Researcher: The target is desulfoferrodoxin from Bacillota: MKLLKCPICGNVVEMVEDHGVPLMCCGKKMEEIKAGAVDAATEKHVPVLKVDGDCLTAVVGDVMHPMTPEHLISNIWIEFADSSIKKVTLTSDDEPVAKFNIAGKSGKATVYEYCNLHGLWKTEIEL
The starting antibody Fv, numbered sequentially along each chain, is: VH: QVQLVESGGGLVQPGRSLRLSCAASGFTFGDVNMHWVRQVPGKGLEWVSGISKKEALIVYADFVKGRFTIARDNAKNSLFLQMNSLRAEDTALYYCAKVYYDYDTGLYGMDVWGQGTTVTVSS VL: AIQMTQSPSSLSASVGDRVTITCRTSQTGGGYYNWYQQKPGKAPKLLIYDASSLQSGVPSRFSGSGYGTDFTLTISSLQPEDFATYFCQQLVFAWAAFGQGTKVEIK

Folding the sequences together gives this model.
Amino acid sequence: MKLLKCPICGNVVEMVEDHGVPLMCCGKKMEEIKAGAVDAATEKHVPVLKVDGDCLTAVVGDVMHPMTPEHLISNIWIEFADSSIKKVTLTSDDEPVAKFNIAGKSGKATVYEYCNLHGLWKTEIEL
Amino acid sequence: QVQLVESGGGLVQPGRSLRLSCAASGFTFGDVNMHWVRQVPGKGLEWVSGISKKEALIVYADFVKGRFTIARDNAKNSLFLQMNSLRAEDTALYYCAKVYYDYDTGLYGMDVWGQGTTVTVSS
Amino acid sequence: AIQMTQSPSSLSASVGDRVTITCRTSQTGGGYYNWYQQKPGKAPKLLIYDASSLQSGVPSRFSGSGYGTDFTLTISSLQPEDFATYFCQQLVFAWAAFGQGTKVEIK
């Protein structure tokens, strides 16, 4: 999964097909967001995963992250070994929790979360 | 001032059901995660179940999974434990506990407990 | 499931002694590592949170330390009111695990 962010307006986009041409937003090149690039607080952003049958629950993080309009986990994704992706979008009225159906999925999966202040974070799990 | 009061314990036969309640007062109930913890007299503490403040996360210990259901009613400041298919090994004193969480100071712990309600499962 | 193992399961000490209780978790799992005191007939009381921070109203003779899988509760000078059972805990969002407890007896 490849995410890009505008340094001016904060738009976040997923690059579905990459043909090597820069994306522009607000007159500036959009920049790739690298998971785990900012670690201001240990274990507060790394997703914690629990598998129960065909349900994977992701919680951000070891202690639940704040959910306010100014500071929240806005999205949680899972990327499977077959490259398929599922996404849950959250608001400040939600808890920082996502549930994914993992029926029929195997191999390495990666769960990503995006904090609007602290960036992209990930955890890997073998299904 | 801050108080949790459990009720609904009693003597029941194996295979029967019981519903525990926990009444909360002196704090904003909807702002905290809640747990059930049990203890056989003279033995250790055993975590049973937890529920997050908005119910997005509900978790059970393996030994009660499929038999017990945790629930909360934030409008009534109440926590519940529905216990089905009770077994002799479920005999214990059941506590409810609240978790205080402060992201900035790092406080995260079961800071207030009730006095407990006794469940006895015997023929 | 995470298992927490306390050592010793019981101990006897004199007033003024330094007492050390250890706790080991089966895996580094994140979350918070807490300590509770329980006196007979009473609910548990939070003493230490996040391995080393004292809860409000807890005497300074109590201290906690640890990192990774190994955690320690220390009572620097045991007092008569410290007769109790002590539990370590790992607490993560909506689940918890407790150690089996350590009974401290004062002679």

Modeller: Every structure and binding outcome here comes from computation rather than measurement.

Researcher: The first step is heavy-chain Ser52Gly/Tyr103Gln. Ser52 in CDR-H2 hydrogen-bonds to target Glu95, and Tyr103 in CDR-H3 rests against target Lys44 and Pro66. Would this variant improve on the parent sequence?

Modeller: No, a large setback is predicted, with no reliable bound arrangement. Losing the serine hydroxyl or the aromatic ring could each be responsible.

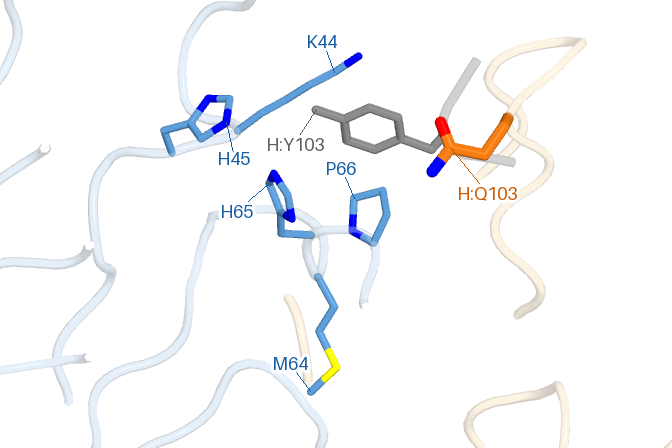
Heavy-chain Tyr103Gln near target Lys44 and Pro66, with the old side chain gray, the new one orange and target residues blue. In every panel, a dashed line is a polar contact in that particular model; the description keeps to bonds found in a majority of the models.

Researcher: Next is heavy-chain Lys54Arg with light-chain Tyr32Asp. The lysine hydrogen-bonds to target Asp93's backbone and to Glu95, while the CDR-L1 tyrosine touches target Val63. Does this undermine the parent sequence?

Modeller: Yes, predicted binding falls sharply, and the antibody's placement is uncertain. Aspartate seems a poor partner for valine, particularly beside the target's acidic Asp62, though arginine may contribute.

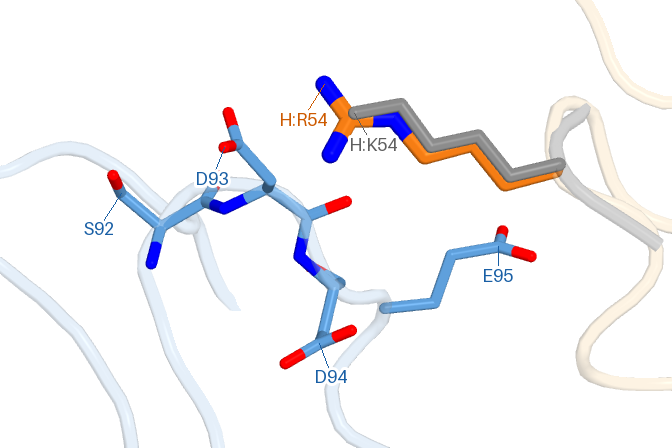
Heavy-chain Lys54Arg beside target Asp93 and Glu95.

Researcher: Characterise heavy-chain Lys53Arg/Ala56Tyr. Lys53 only grazes target Glu95, whereas Ala56 hydrogen-bonds to it through the backbone and nestles against it and Val97.

Modeller: Strongly unfavourable: modelled binding suffers, and no dependable pose emerges. Tyrosine may be too bulky where the loop approaches the target so closely.

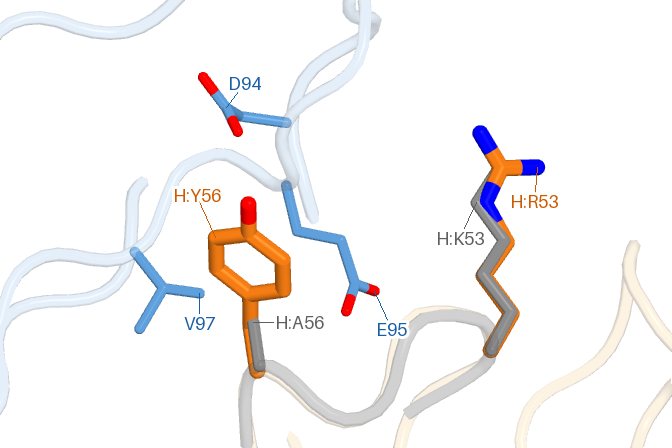
Heavy-chain Lys53Arg/Ala56Tyr near target Glu95 and Val97.

Researcher: Would heavy-chain Asn33Gln/Ser52Glu be an improvement? Asn33 in CDR-H1 brushes target Met64 and Glu95, and Ser52 hydrogen-bonds to that glutamate.

Modeller: No, it is a predicted setback. The pose is unresolved, but an acid facing target Glu95 would plausibly be repelled.

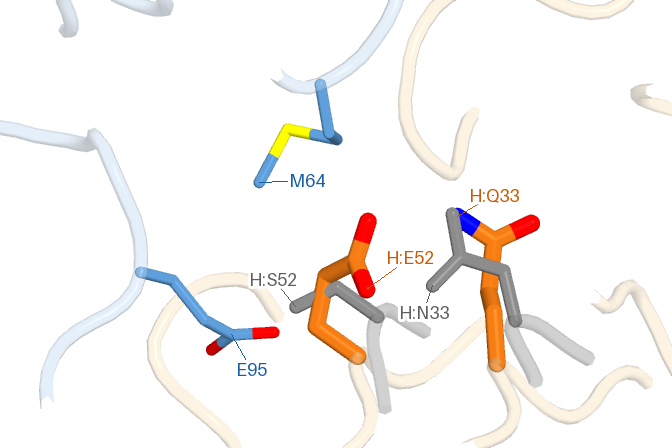
Heavy-chain Asn33Gln/Ser52Glu near target Met64 and Glu95.

Researcher: Heavy-chain Ala56Tyr/Tyr103Leu replaces the alanine against target Glu95 and Val97, and the ring against Lys44 and Pro66. Does it undermine binding?

Modeller: Yes, binding is expected to weaken, again without a trustworthy pose. Both variants with heavy-chain Tyr56 fare badly, which fits crowding, although each has another edit.

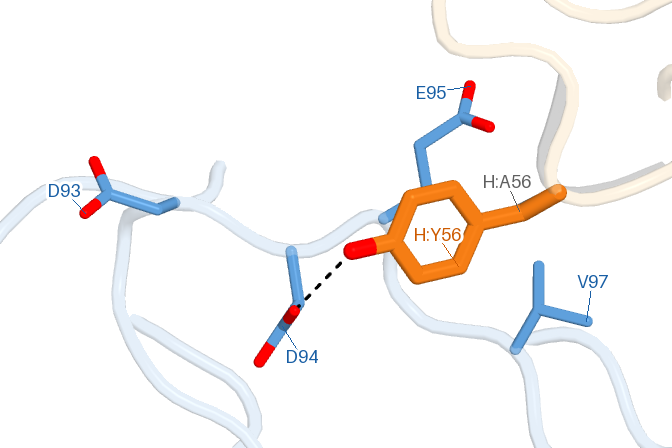
Heavy-chain Ala56Tyr beside target Glu95 and Val97.

Researcher: What is the effect of heavy-chain Ser52Ile with light-chain Gly29Asn? The serine bonds to target Glu95, and the CDR-L1 glycine hardly reaches target Asp62.

Modeller: Very unfavourable in the prediction, which finds no convincing placement. Isoleucine cannot replace the hydroxyl's hydrogen bond, and losing glycine might restrict the light-chain loop.

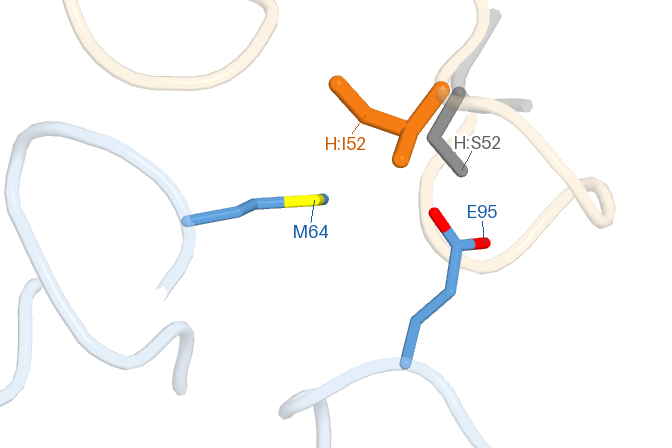
Heavy-chain Ser52Ile near target Met64 and Glu95.

Researcher: Would we gain from heavy-chain Lys54Tyr with light-chain Gly30Asn? The lysine engages target Asp93 and Glu95, while the glycine skims target Glu43 and Asp62.

Modeller: No, the computed setback is large and the pose uncertain. Removing a positive charge from beside an acidic target loop is one plausible cause.

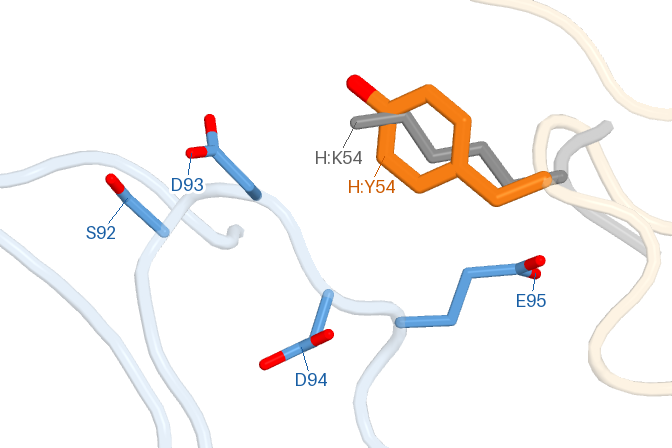
Heavy-chain Lys54Tyr beside target Asp93 and Glu95.

Researcher: Take heavy-chain Lys53Arg with light-chain Val92Phe. The lysine grazes target Glu95, and the CDR-L3 valine leans on target Asp62. Does this undermine the parent sequence?

Modeller: No, it builds on it with a large predicted gain, and both edits enter the parent sequence. Light-chain Phe92 still touches target Asp62 and now reaches Val48, Lys50 and Val59 on the strands. Light-chain Phe93 loses its backbone bond to target Asp62 but adds contact with Val63. Heavy-chain Arg53 remains peripheral, so the ring covering nonpolar surface is the likelier explanation, though it is not isolated.

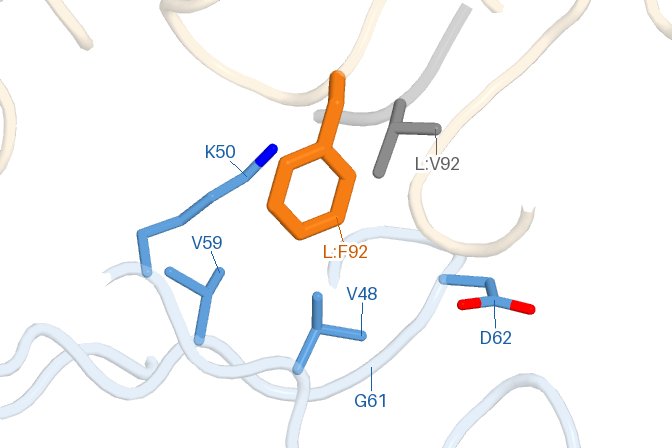
Light-chain Val92Phe with target Val48, Lys50, Val59 and Asp62.

Researcher: Characterise light-chain Gly31Lys/Phe93Ile. Gly31 now has no persistent target contact, and Phe93 lies against target Val59, Val63 and Met64.

Modeller: Strongly unfavourable: predicted binding suffers. Lys31 finds no stable partner, and Ile93 keeps target Val59 and Met64 but trades Val63 for Asp62. Light-chain Phe92 leaves target Val48 and Lys50, and heavy-chain Lys65 loses its salt bridge to target Asp52. The shorter, branched side chain may seat the loop differently.

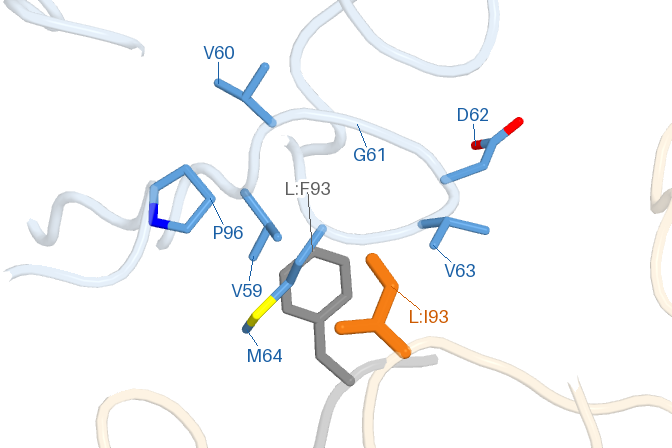
Light-chain Phe93Ile among target Val59, Asp62, Val63 and Met64.

Researcher: Would heavy-chain Ser52Tyr with light-chain Phe93Thr serve us better? These replace the serine bonded to target Glu95 and the ring on target Val59, Val63 and Met64.

Modeller: No, a large setback is expected, with no credible pose. Tyrosine may not fit the serine's space, and threonine offers the nonpolar patch much less surface.

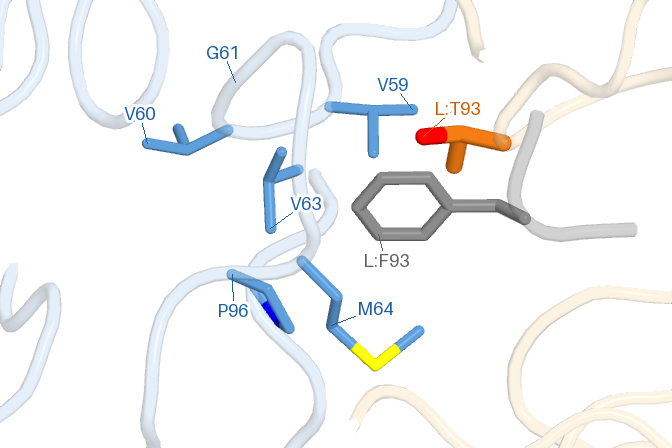
Light-chain Phe93Thr near target Val59, Val63 and Met64.

Researcher: Does heavy-chain Ala56Pro with light-chain Phe92Leu undermine binding? The alanine contacts target Glu95 and Val97, and the phenylalanine spans target Val48, Lys50, Val59 and Asp62.

Modeller: Yes, severely in the prediction, leaving the placement unsettled. Proline lacks the backbone NH that could donate to target Glu95, and leucine may not match the ring's reach.

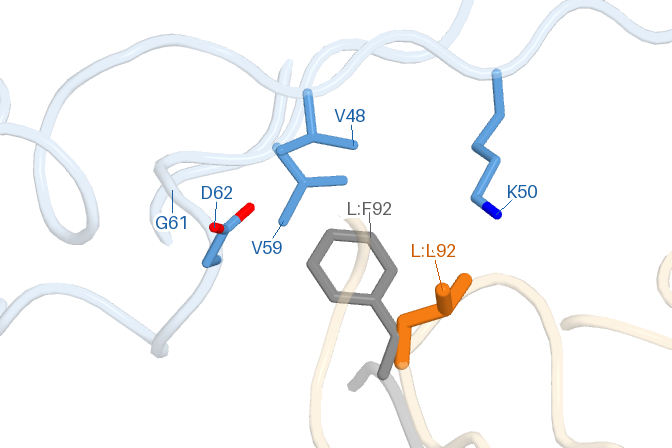
Light-chain Phe92Leu near target Val48, Lys50 and Val59.

Researcher: How does light-chain Phe92His/Trp95Pro affect binding? Both original CDR-L3 rings touch target Lys50 and Val59, with Phe92 also on Val48 and Asp62.

Modeller: Modelled binding suffers greatly, and no firm pose appears. Histidine is more polar, while proline removes a large ring and constrains the backbone, so the loop probably covers the strands less well.

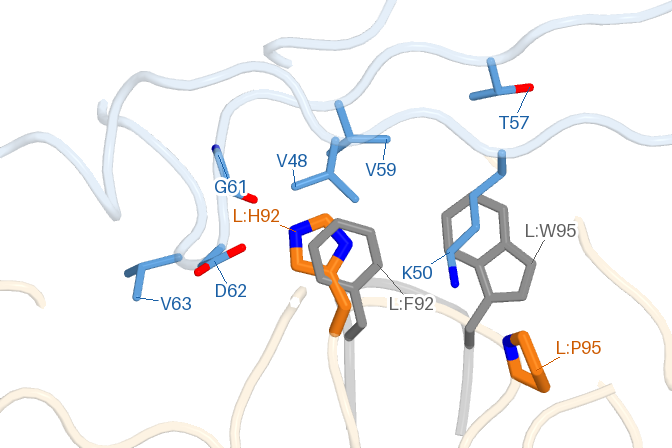
Light-chain Phe92His/Trp95Pro near target Val48, Lys50 and Val59.

Researcher: Would heavy-chain Met34Ser with light-chain Gly31Lys improve on the parent sequence? Neither original residue contacts the target consistently.

Modeller: Yes, an improvement is predicted, and both edits are carried forward. Light-chain Lys31 forms a salt bridge with target Asp62. Light-chain Phe93 adds target Val48 and Gly61, heavy-chain Leu57 adds target Met64, and light-chain Phe92 lets go of target Val59. The charge pair probably helps, but it was absent alongside light-chain Ile93, so it seems to depend on its surroundings. Heavy-chain Ser34 stays off the target, and any indirect effect is unknown.

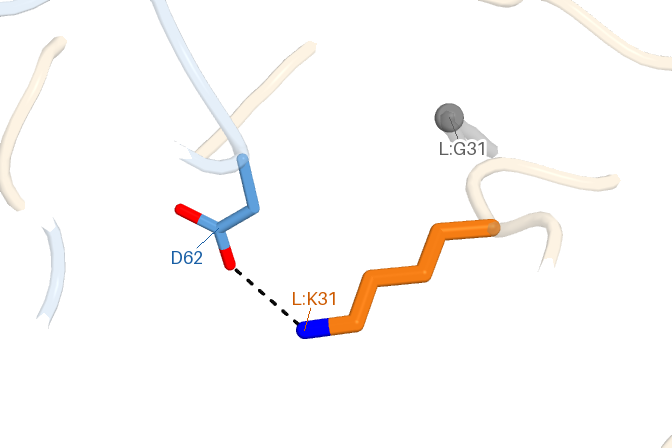
Light-chain Gly31Lys beside target Asp62.

Researcher: Consider heavy-chain Lys54Asn with light-chain Trp95Leu. The lysine lies against target Glu95 and bonds to it through the backbone, and the tryptophan rests on target Lys50. Does this undermine the parent sequence?

Modeller: Yes, predicted binding drops steeply, without a reliable pose. Asparagine gives up the charge near the acidic loop and leucine the broad face against the lysine; either could matter.

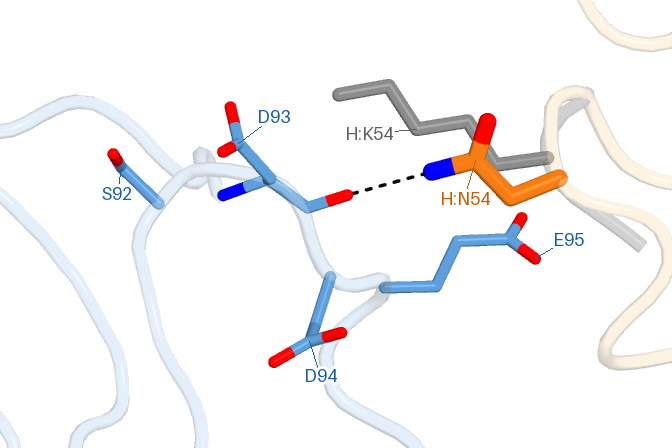
Heavy-chain Lys54Asn beside target Asp93 and Glu95.

Researcher: Characterise heavy-chain Asp102Ile with light-chain Trp95Glu. The CDR-H3 aspartate just brushes target Val63, and the tryptophan covers target Lys50.

Modeller: Strongly unfavourable, as computed. Light-chain Glu95 does form a salt bridge with target Lys50, and heavy-chain Ile102 remains marginal. However, heavy-chain Arg53 loses its backbone bond to target Glu95, and heavy-chain Leu57 and Tyr101 lose target Met64 and Val63, respectively. An exposed charge pair may be a poor substitute for the ring's packing.

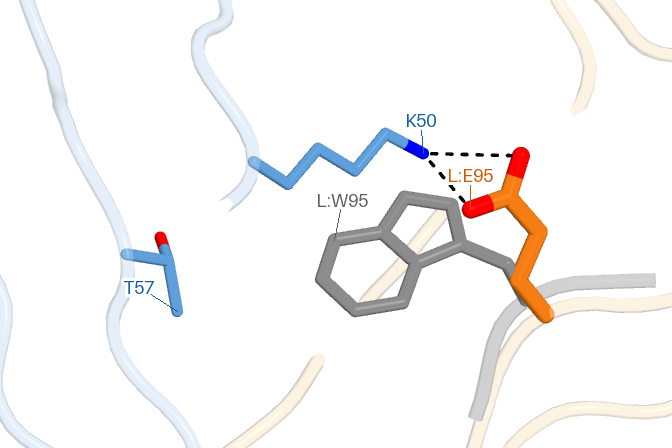
Light-chain Trp95Glu near target Lys50 and Thr57.

Researcher: Would heavy-chain Lys54Arg/Tyr103Leu be an improvement? Lys54 holds target Glu95, while Tyr103 contacts target Lys44, His65 and Pro66 and bonds to Lys44 through its backbone.

Modeller: No, it is a predicted setback. Arg54 keeps target Glu95 and adds a bond to Asp93's backbone. Leu103 retains the backbone bond and target Pro66, but no longer packs against Lys44 or His65. The salt bridge from light-chain Lys31 also disappears. The lost ring looks the likelier cause, although both variants with heavy-chain Arg54 fare worse.

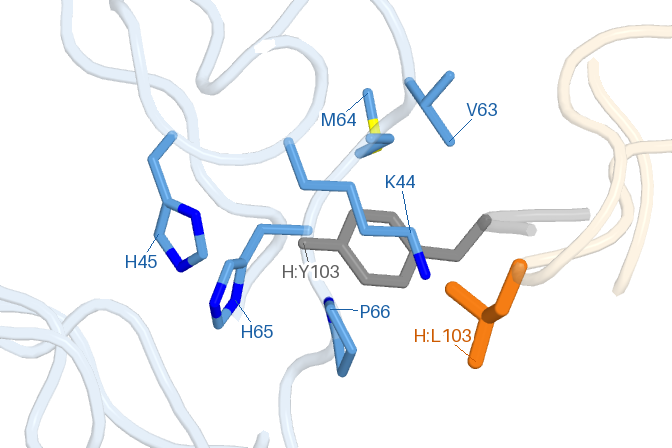
Heavy-chain Tyr103Leu with target Lys44, His65 and Pro66.

Researcher: Does heavy-chain Asp104Gly with light-chain Phe93Met undermine binding? The aspartate scarcely meets target Lys44, and the phenylalanine touches target Val48, Val59 and the stretch from Gly61 to Met64.

Modeller: No, it keeps pace in the prediction, and the parent sequence stays as it is. Heavy-chain Gly104 is equally peripheral. Light-chain Met93 touches less but keeps target Val59, Val63 and Met64, while light-chain Tyr32 shifts from target Val63 to Asp62. Long, flexible methionine may fill this patch in a way isoleucine and threonine cannot.

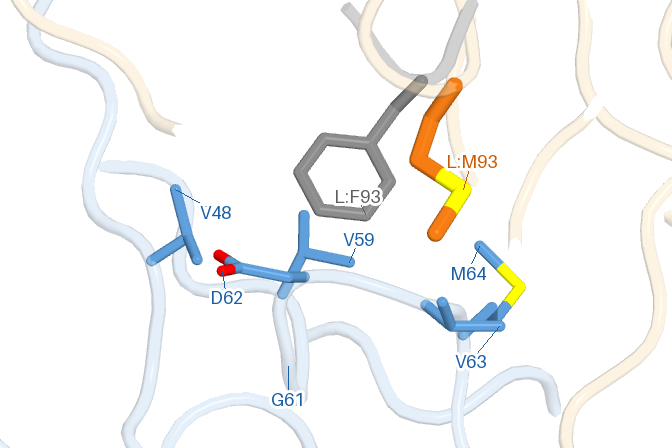
Light-chain Phe93Met among target Val59, Val63 and Met64.

Researcher: Which design is best overall?

Modeller: The one with heavy-chain Met34Ser/Lys53Arg and light-chain Gly31Lys/Val92Phe. It is predicted to bind far better than the start, with moderate confidence in its interface: VH: QVQLVESGGGLVQPGRSLRLSCAASGFTFGDVNSHWVRQVPGKGLEWVSGISRKEALIVYADFVKGRFTIARDNAKNSLFLQMNSLRAEDTALYYCAKVYYDYDTGLYGMDVWGQGTTVTVSS VL: AIQMTQSPSSLSASVGDRVTITCRTSQTGGKYYNWYQQKPGKAPKLLIYDASSLQSGVPSRFSGSGYGTDFTLTISSLQPEDFATYFCQQLFFAWAAFGQGTKVEIK

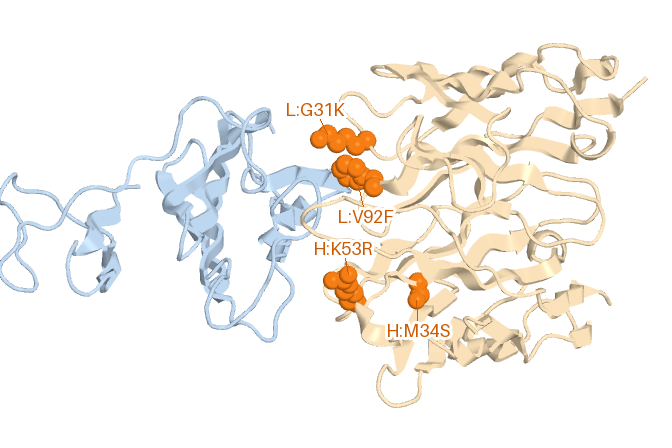
The whole final complex, with the target pale blue, the binder pale orange and side chains that differ from the start as orange spheres.

Researcher: What does this target want from a binder?

Modeller: The predictions favour large nonpolar side chains over target Val48, Lys50, Val59, Val63 and Met64. Light-chain Phe92, Phe93 and Trp95 supply them, helped by light-chain Tyr32 and heavy-chain Leu57 and Tyr101, and methionine appears tolerable at light-chain 93. Heavy-chain Tyr103 provides a ring for target Lys44, His65 and Pro66.

Target Glu95 is held by the heavy-chain Ser52 hydroxyl and the backbone of heavy-chain 53 to 56, where lysine at 54 and a small alanine at 56 are favoured. Light-chain Lys31 and heavy-chain Lys65 pair with target Asp62 and Asp52, respectively.

Since the edits come in pairs, individual preferences remain inferences. The predictions argue against bulk or proline at heavy-chain 56, replacing heavy-chain Ser52, placing acids beside the target's acidic loops, and trading the interface rings for short or polar side chains, even when that creates a salt bridge.